Engineer: The target is the DNA repair protein RadC from a Bacteroidales bacterium, possibly a single domain of it: MTKNIKLLHAEERPREKLMSKGASALTCAELIAILLRSGHANLNAIDLSREILLKAGNSLNILSTFTAHQLMRINGVGQAKALSILAAFELGRRMAAEIPEPMPQIHSSIQVNGIMSPIISNLPHEECWVLYLNRSNRLIGKERVSQGGISSTIFDIRIIVKKAVEHLATGIILVHNHPSGNPRPSGEDMRQTEALRDAAALFDISLTDHIIISKNKFYSFSDENL

The starting minibinder is: SAREIAKETYKLVIDKVISPAEKMAVKFGFVGVIAGGEFEEAEKFVDIVRKLLKKGDVDLTKEQYKEVMKKFDEMLKEFEKEEKEKKKNN

Computed backbone of the complex, before any changes:
């Protein structure tokens, strides 16, 4: 049976596909098209979404780093469309930050990278997060403890230790990103890590690891015997 | 060093603090010394412990009391010396 233009347009109706087949059946372009609601004069919403993805090298990770201004440079993307995309990525980051059910048991730096890389690996600024662990090394909480500029992150050791005590944690993992692409610790990272280790130890809380995430790479203090 | 004297002083006191709530206050005061590492933070820590000593909330022998007071003086002098040397070198 030969498809005509009307059948192709019906098959390109992402909202109907979402309702009938579920979200997993949709391409990234189809999902973005739902967020945009409509295309513009020369493109339908799916074609516009493909153009947006192409500008990001067909990478959601790269697209997630775009500012509203960068998005709006794409013909057919106004403020409303740009903000819809930004909001969707922010909701995705918040969802990834929530504790999975069941609470995972943490045994390796690779697991920590898997949890945190979706949240922070592609941010244009530094963020510092703490993972709280119980005696069974189960993740009982995670929180952002600082947000800084591109070249440095400031965190307050007193706040981290206070929150760890409030969570009844027996272990913590410090995690932050380097937007530069270089996951190696700075001298300040090393000093802050040792200060946090000493402070947490006063409350019988172990600093189990410090993980630095940069793009698709990471550095683990524990894996380096630090 | 000043930080080593501070750690020794903390160890002499912490297990002798009678109340668990007051142990927590001493621990958090000492976190400030670890995090900041300057005379002002050391002074705050010493002040917290001195207040507990006045209230009778730290179970020290007479000899332990003397040792703690000596360590306070040593710690504050050493932090002050280190800060003065930093200012001279600027």
């Amino acid at each position: 049976m030969t498809k005509n233009i009307k059948l192709l347009h019906a098959e390109e109706r992402p909202r109907e596909k979402l309702m009938s087949k579920g979200a997993s059946a949709l391409t990234c372009a189809e999902l973005i098209a739902i967020l945009l609601r409509s295309g513009h004069a020369n493109l339908n919403a799916i074609d516009l979404s493909r153009e947006i993805l192409l500008k990001a090298g067909n990478s959601l990770n790269i697209l997630s780093t775009f500012t509203a201004h960068q998005l709006m440079r794409i013909n057919g993307v106004g403020q409303a469309k740009a903000l819809s995309i930004l909001a969707a990525f922010e909701l995705g980051r918040r969802m990834a930050a929530e504790i999975p059910e069941p609470m995972p048991q943490i045994h390796s730096s690779i697991q920590v990278n898997g949890i945190m890389s979706p949240i922070i690996s592609n941010l244009p600024h530094e963020e510092c997060w703490v993972l709280y662990l119980n005696r069974s090394n189960r993740l009982i909480g995670k929180e952002r403890v600082s947000q800084g500029g591109i070249s440095s992150t400031i965190f307050d050791i007193r706040i981290i230790v206070k929150k760890a005590v409030e969570h009844l944690a027996t272990g913590i993992i410090l995690v932050h990103n380097h937007p530069s692409g270089n996951p190696r610790p700075s001298g300040e990272d090393m000093r802050q890590t040792e200060a946090l280790r000493d402070a947490a130890a006063l409350f019988d809380i172990s600093l189990t690891d410090h993980i630095i995430i940069s793009k698709n790479k990471f550095y683990s203090f524990s894996d380096e015997n630090l | 060093s000043a930080r080593e004297i501070a750690k020794e002083t903390y160890k002499l006191v912490i297990d002798k603090v009678i109340s668990p709530a007051e142990k927590m206050a001493v621990k958090f005061g000492f976190v400030g010394v670890i995090a900041g590492g300057e005379f002002e933070e050391a002074e705050k820590f010493v002040d917290i412990v001195r207040k507990l000593l006045k209230k009778g909330d730290v179970d020290l022998t007479k000899e332990q009391y003397k040792e703690v007071m000596k360590k306070f003086d040593e710690m504050l002098k050493e932090f002050e010396k280190e800060e003065k040397e930093k200012k001279k070198n600027n």

Every structure and binding outcome here is a prediction, with no affinity measurement behind it.

What happens when the binder takes the swaps M24Y, K27T and V31K?

Analyst: Predicted binding is greatly reduced, so the starting design remains our template, the best so far. In its second helix, M24 rests on target F203, K27 hydrogen-bonds to the backbone of target L202, and V31 sits among target R158, A199 and F203. The mutant has no reliable placement. Burying a lysine near R158 is a plausible cost, but any of the swaps could contribute.

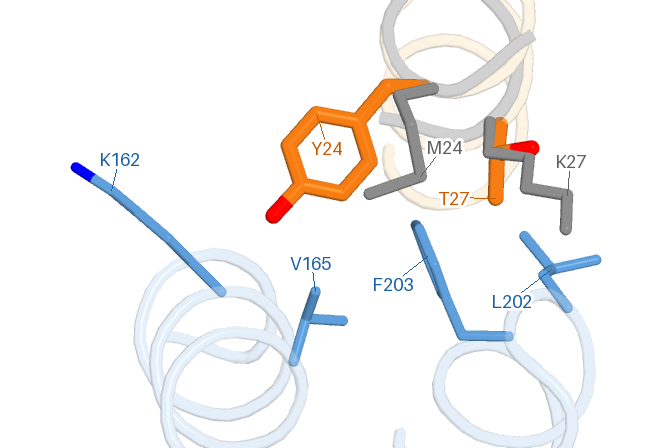
M24Y and K27T are overlaid on the template's pose near target K162, V165, L202 and F203, with old side chains gray, new ones orange and target residues blue. Dashes in these pictures mark polar contacts in a single prediction; the text goes by what most predictions agree on, which may be fewer bonds.

Engineer: How about Y10F, F28W and E38N?

Analyst: This mutant ranks far higher and becomes the template. Binder F10 touches target L202 as the tyrosine does, while the larger W28 keeps target K162 and F203 and adds V161. Binder K27 stops packing against L202. Loop position 38 has no lasting target contact in either form. This comparison alone cannot apportion the gain.

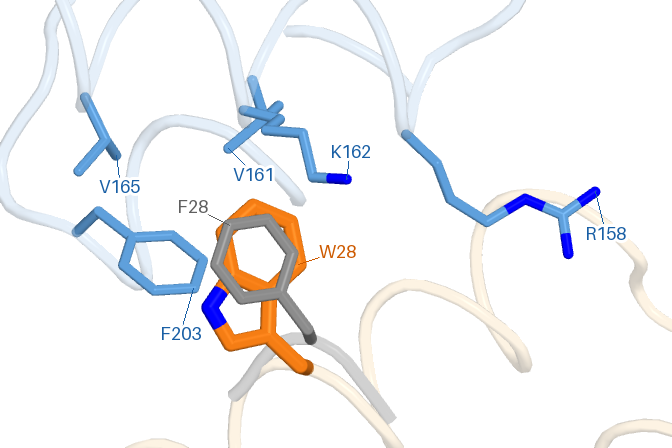
F28W is shown with target R158, V161, K162, V165 and F203.

Engineer: What do F30I and E41I do?

Analyst: They sharply reduce predicted binding. In the template, F30 lies against target L202, and E41, in the third helix, forms a salt bridge with target R158. Isoleucine cannot supply that charge, and its branching may suit the helix poorly at position 30. Both reasons are inferences, since the mutant's pose is uncertain.

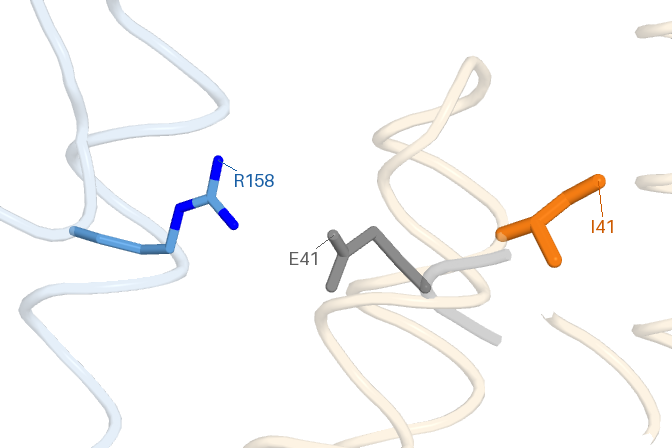
E41I is overlaid on the template's pose beside target R158.

Engineer: And going back with F10Y and W28F?

Analyst: Predicted binding is essentially unchanged, and the template keeps F10 and W28. Either ring at binder position 10 meets target L202, and F28 covers target V161, K162 and F203 while also reaching V165. This mutant differs from the start only by E38N, which points to that loop swap as the source of the earlier gain. The contacts don't explain why.

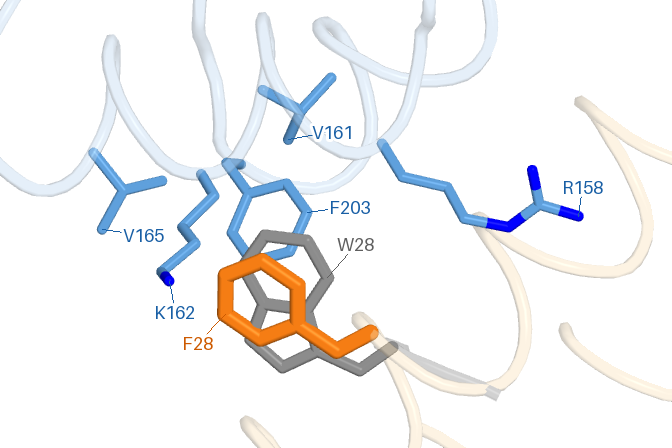
W28F appears with target R158, V161, K162, V165 and F203.

Engineer: What about F30M alone?

Analyst: Predicted binding is improved, and M30 joins the template. Both side chains reach from the second helix to target L202, so the partner is the same. Flexible, unbranched methionine may fit against that leucine more comfortably than a rigid ring does.

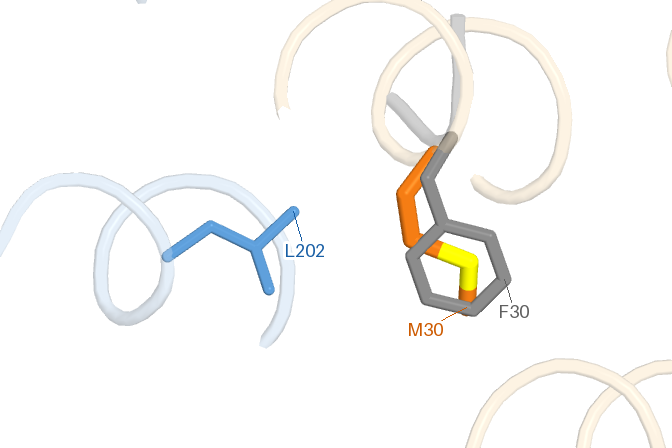
F30M is shown beside target L202.

Engineer: How does a mutant with R3E and E41R fare?

Analyst: It ranks lower. Binder R3, in the first helix, only grazes target A195, whereas E3 puts a negative charge near target D198. At binder position 41, the salt bridge to target R158 gives way to neighbouring positive charges. Binder A35 also loses target I157. Repulsion is a likely cause, though the share of each swap is unknown.

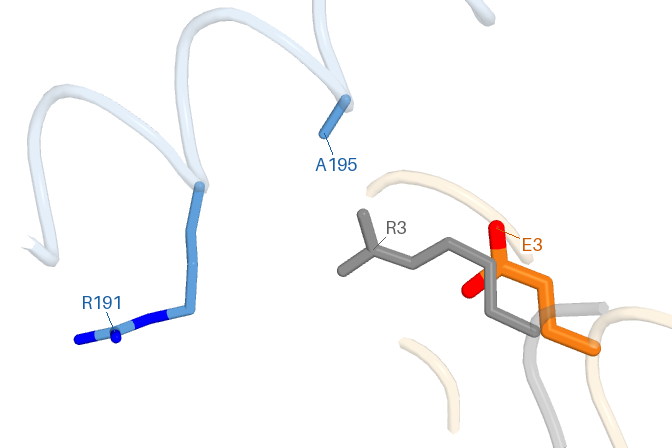
R3E is shown with target R191 and A195.

Engineer: What comes of K7N, W28F and G32W?

Analyst: Predicted binding is reduced. Binder K7 forms a salt bridge with target D198, which the shorter, neutral N7 gives up. F28 trades target V161 for V165, and W32 presses on target R158, which the glycine hardly reaches.

The binder also shifts. Its R3, V31 and F72 gain contacts with target D198, V161 and R158 respectively, while its F10, M24 and A35 come away from target L202, F203 and I157. The new packing apparently fails to make up for what is lost.

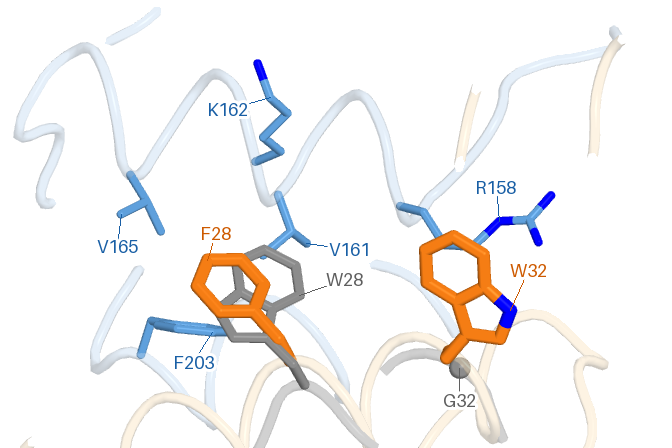
W28F and G32W appear with target R158, V161, K162, V165 and F203.

Engineer: And K7R, K27Q and W28I together?

Analyst: That mutant ranks far lower, with no dependable pose. The swaps alter the binder's salt bridge partner for target D198, its hydrogen-bond donor to the backbone of target L202, and the ring covering target V161, K162 and F203. Isoleucine may cover that patch less well than an aromatic residue, but its effect isn't isolated.

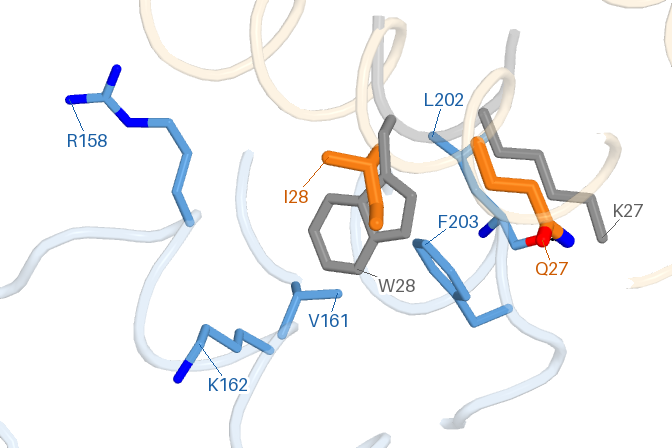
W28I and K27Q are shown with target R158, V161, K162, L202 and F203.

Engineer: What does F10T do by itself?

Analyst: It reduces predicted binding. Binder F10 leans on target L202 from the first helix, while the small, polar threonine only brushes it. Elsewhere, binder R3 settles against target A195 and binder A35 loses target I157. Since tyrosine also appears acceptable here, the position seems to need enough bulk to cover the leucine.

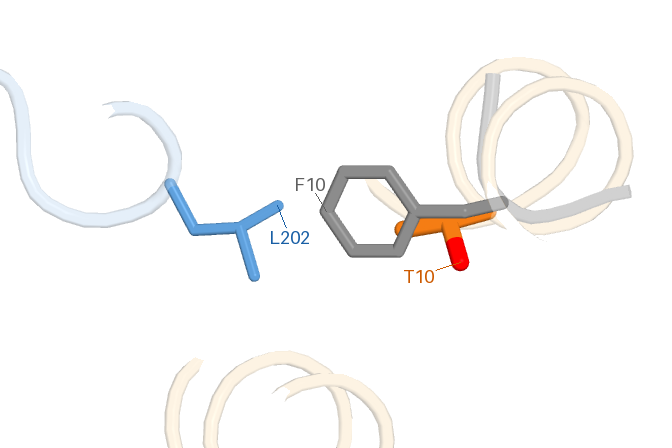
F10T appears beside target L202.

Engineer: How do R3K, F10R and I34L turn out?

Analyst: Predicted binding is much reduced, and the binder can't be placed with confidence. In the template, R3 skims target A195, F10 meets target L202, and I34 lies along the target helix at A195, D198 and A199. A charge at position 10 or a different shape at 34 could spoil that packing, though neither is tested alone.

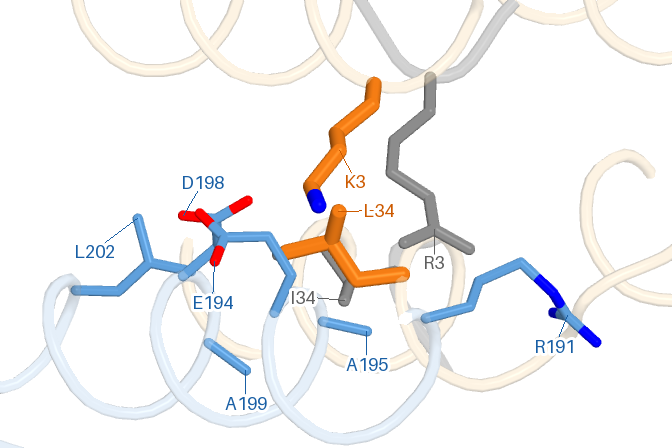
I34L and R3K are shown with target R191, E194, A195, D198, A199 and L202.

Engineer: What about G37N with E63K?

Analyst: The mutant ranks higher, and both swaps enter the template. Binder position 37 is in a loop and 63 is in the fourth helix. Neither holds a steady contact with the target before or after, so the contacts offer no explanation, and neither swap can take sole credit.

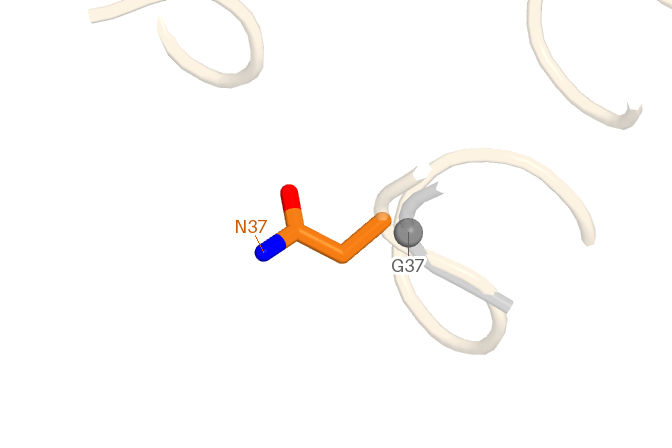
G37N is shown with no target residue close enough to draw.

Engineer: And K62E with K70R?

Analyst: Predicted binding stays about the same, so the template stands. Both positions are in the binder's fourth helix, and neither old nor new side chains engage the target consistently. That may be why even a charge reversal is tolerated.

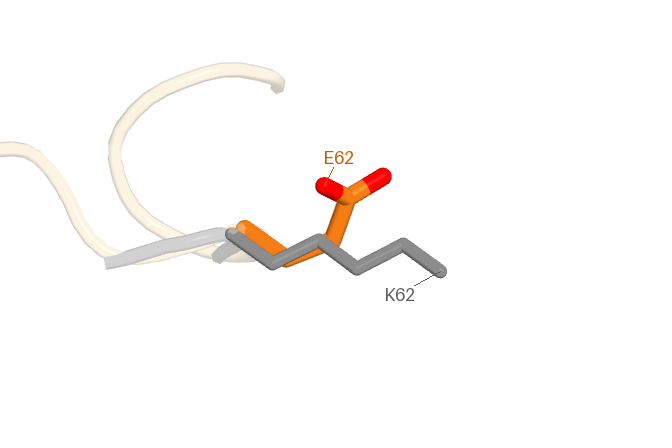
K62E appears without any nearby target residue.

Engineer: What is the effect of K7R, F10M and V31I?

Analyst: Predicted binding is greatly reduced, although the contacts look well preserved. Binder R7 still forms a salt bridge with target D198 but lacks the packing that K7 now makes there. M10 still meets target L202. I31 retains the valine's target partners, R158, A199 and F203, and adds V161 and L202. Crowding is possible, but the contacts alone don't account for so large a drop.

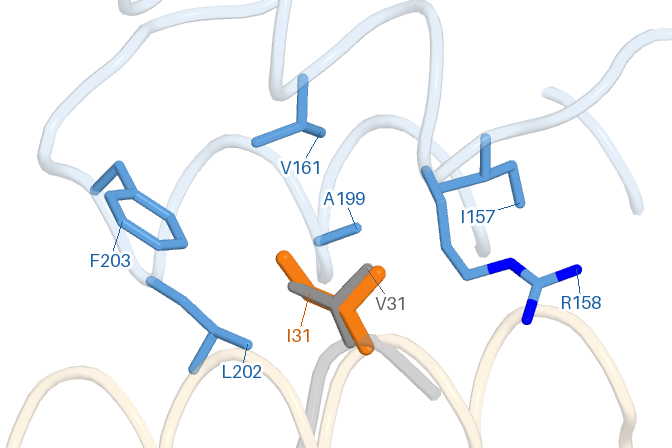
V31I is shown among target I157, R158, V161, A199, L202 and F203.

Engineer: How about R3W and V31F?

Analyst: This mutant ranks much lower and has no trustworthy pose. In the current template, R3 lies against target A195 and forms a salt bridge with target D198, which tryptophan cannot do. Phenylalanine may also be too large for the space binder V31 occupies between target R158, A199 and F203.

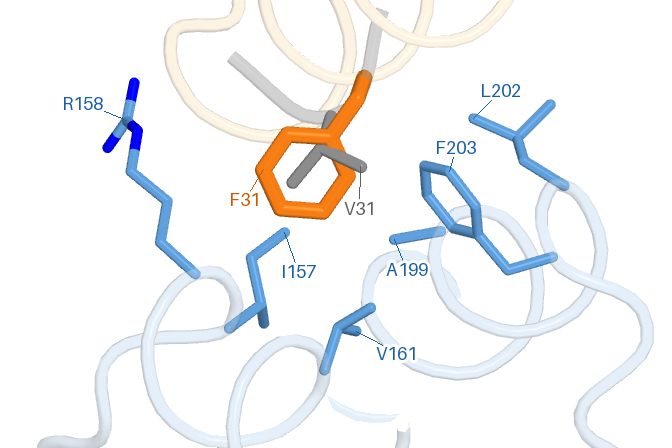
V31F is shown among target I157, R158, V161, A199, L202 and F203.

Engineer: What happens with V31I on its own?

Analyst: Predicted binding is reduced. The binder's isoleucine again adds target V161 and L202 to the valine's contacts, so touching more residues need not mean fitting better. The site may be too snug for even an extra methyl group. The drop is smaller than with K7R and F10M included, suggesting that one or both of those carry a further cost.

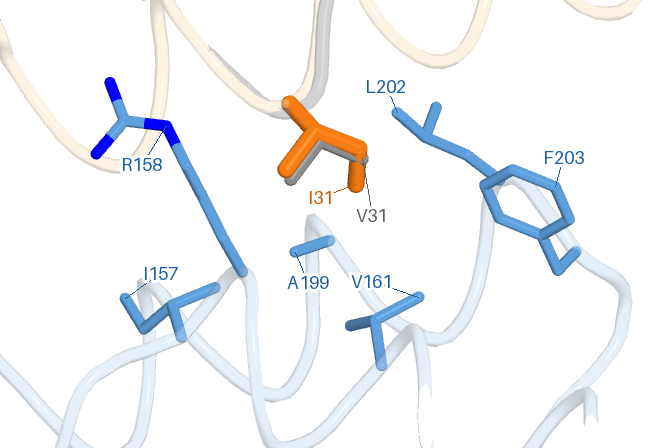
V31I appears with target I157, R158, V161, A199, L202 and F203.

Engineer: What do K27I, G32A and E41K give?

Analyst: A large reduction in predicted binding, with the pose left unresolved. Isoleucine's side chain cannot replace the hydrogen bond from binder K27 to the backbone of target L202. Alanine adds bulk where binder G32 just reaches target R158, and K41 turns that arginine's salt bridge partner into a like charge. Any of these could matter.

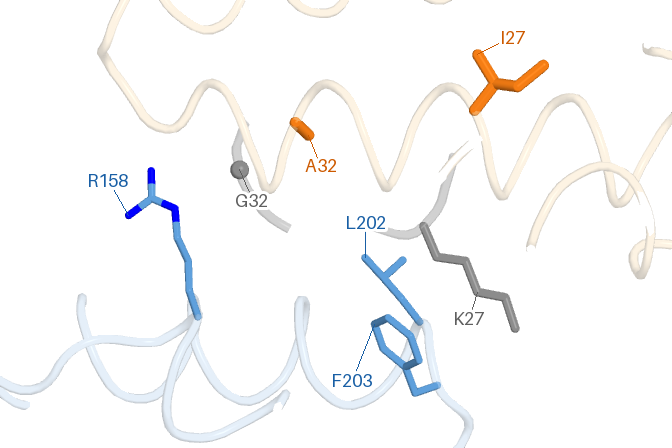
K27I and G32A are overlaid on the template's pose near target R158, L202 and F203.

Engineer: And T9L?

Analyst: Predicted binding is effectively unchanged, and the template keeps T9. Although this first-helix position adjoins binder F10, neither threonine nor leucine makes a lasting target contact, so the extra hydrophobic surface presumably has nothing to cover.

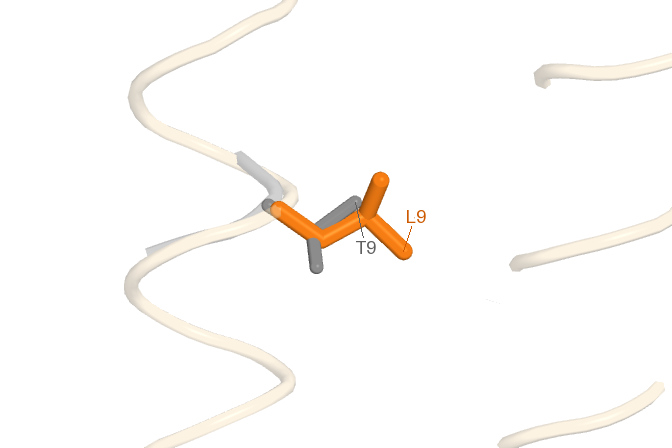
T9L is shown with no target residue near enough to include.

Engineer: Which design is best overall?

Analyst: The template carrying Y10F, F28W, F30M, G37N, E38N and E63K. It ranks far higher than the start, and its interface is confidently predicted. Its sequence is: SAREIAKETFKLVIDKVISPAEKMAVKWGMVGVIAGNNFEEAEKFVDIVRKLLKKGDVDLTKKQYKEVMKKFDEMLKEFEKEEKEKKKNN

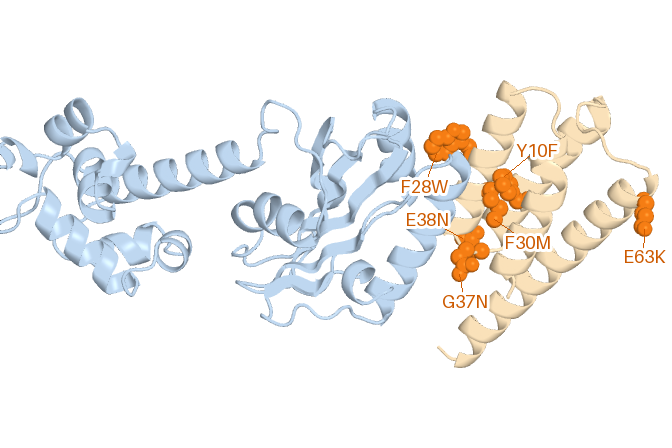
The whole final complex shows the target in pale blue and the binder in pale orange, with side chains that differ from the start as orange spheres.

Engineer: So what does this target want from a binder?

Analyst: The predictions favor closely fitted hydrophobic cover for target A199, L202 and F203, mostly from the binder's second helix. Valine is preferred to isoleucine at binder position 31, and methionine to phenylalanine at 30. Aromatic rings serve at 10 and 28, with little apparent difference between those tried. Binder M24, I34 and A35 complete the packing, and K27 hydrogen-bonds to the target backbone, though none of these is tested alone.

Around that patch, the predictions favor complementary charges: binder R3 and K7 facing target D198, and binder E41 facing target R158. They also favor binder N38, and N37 together with K63, for reasons the contacts don't reveal. They argue against extra bulk at 31, a small polar residue at 10, and combinations of swaps that remove the salt bridges or put like charges beside target D198 and R158.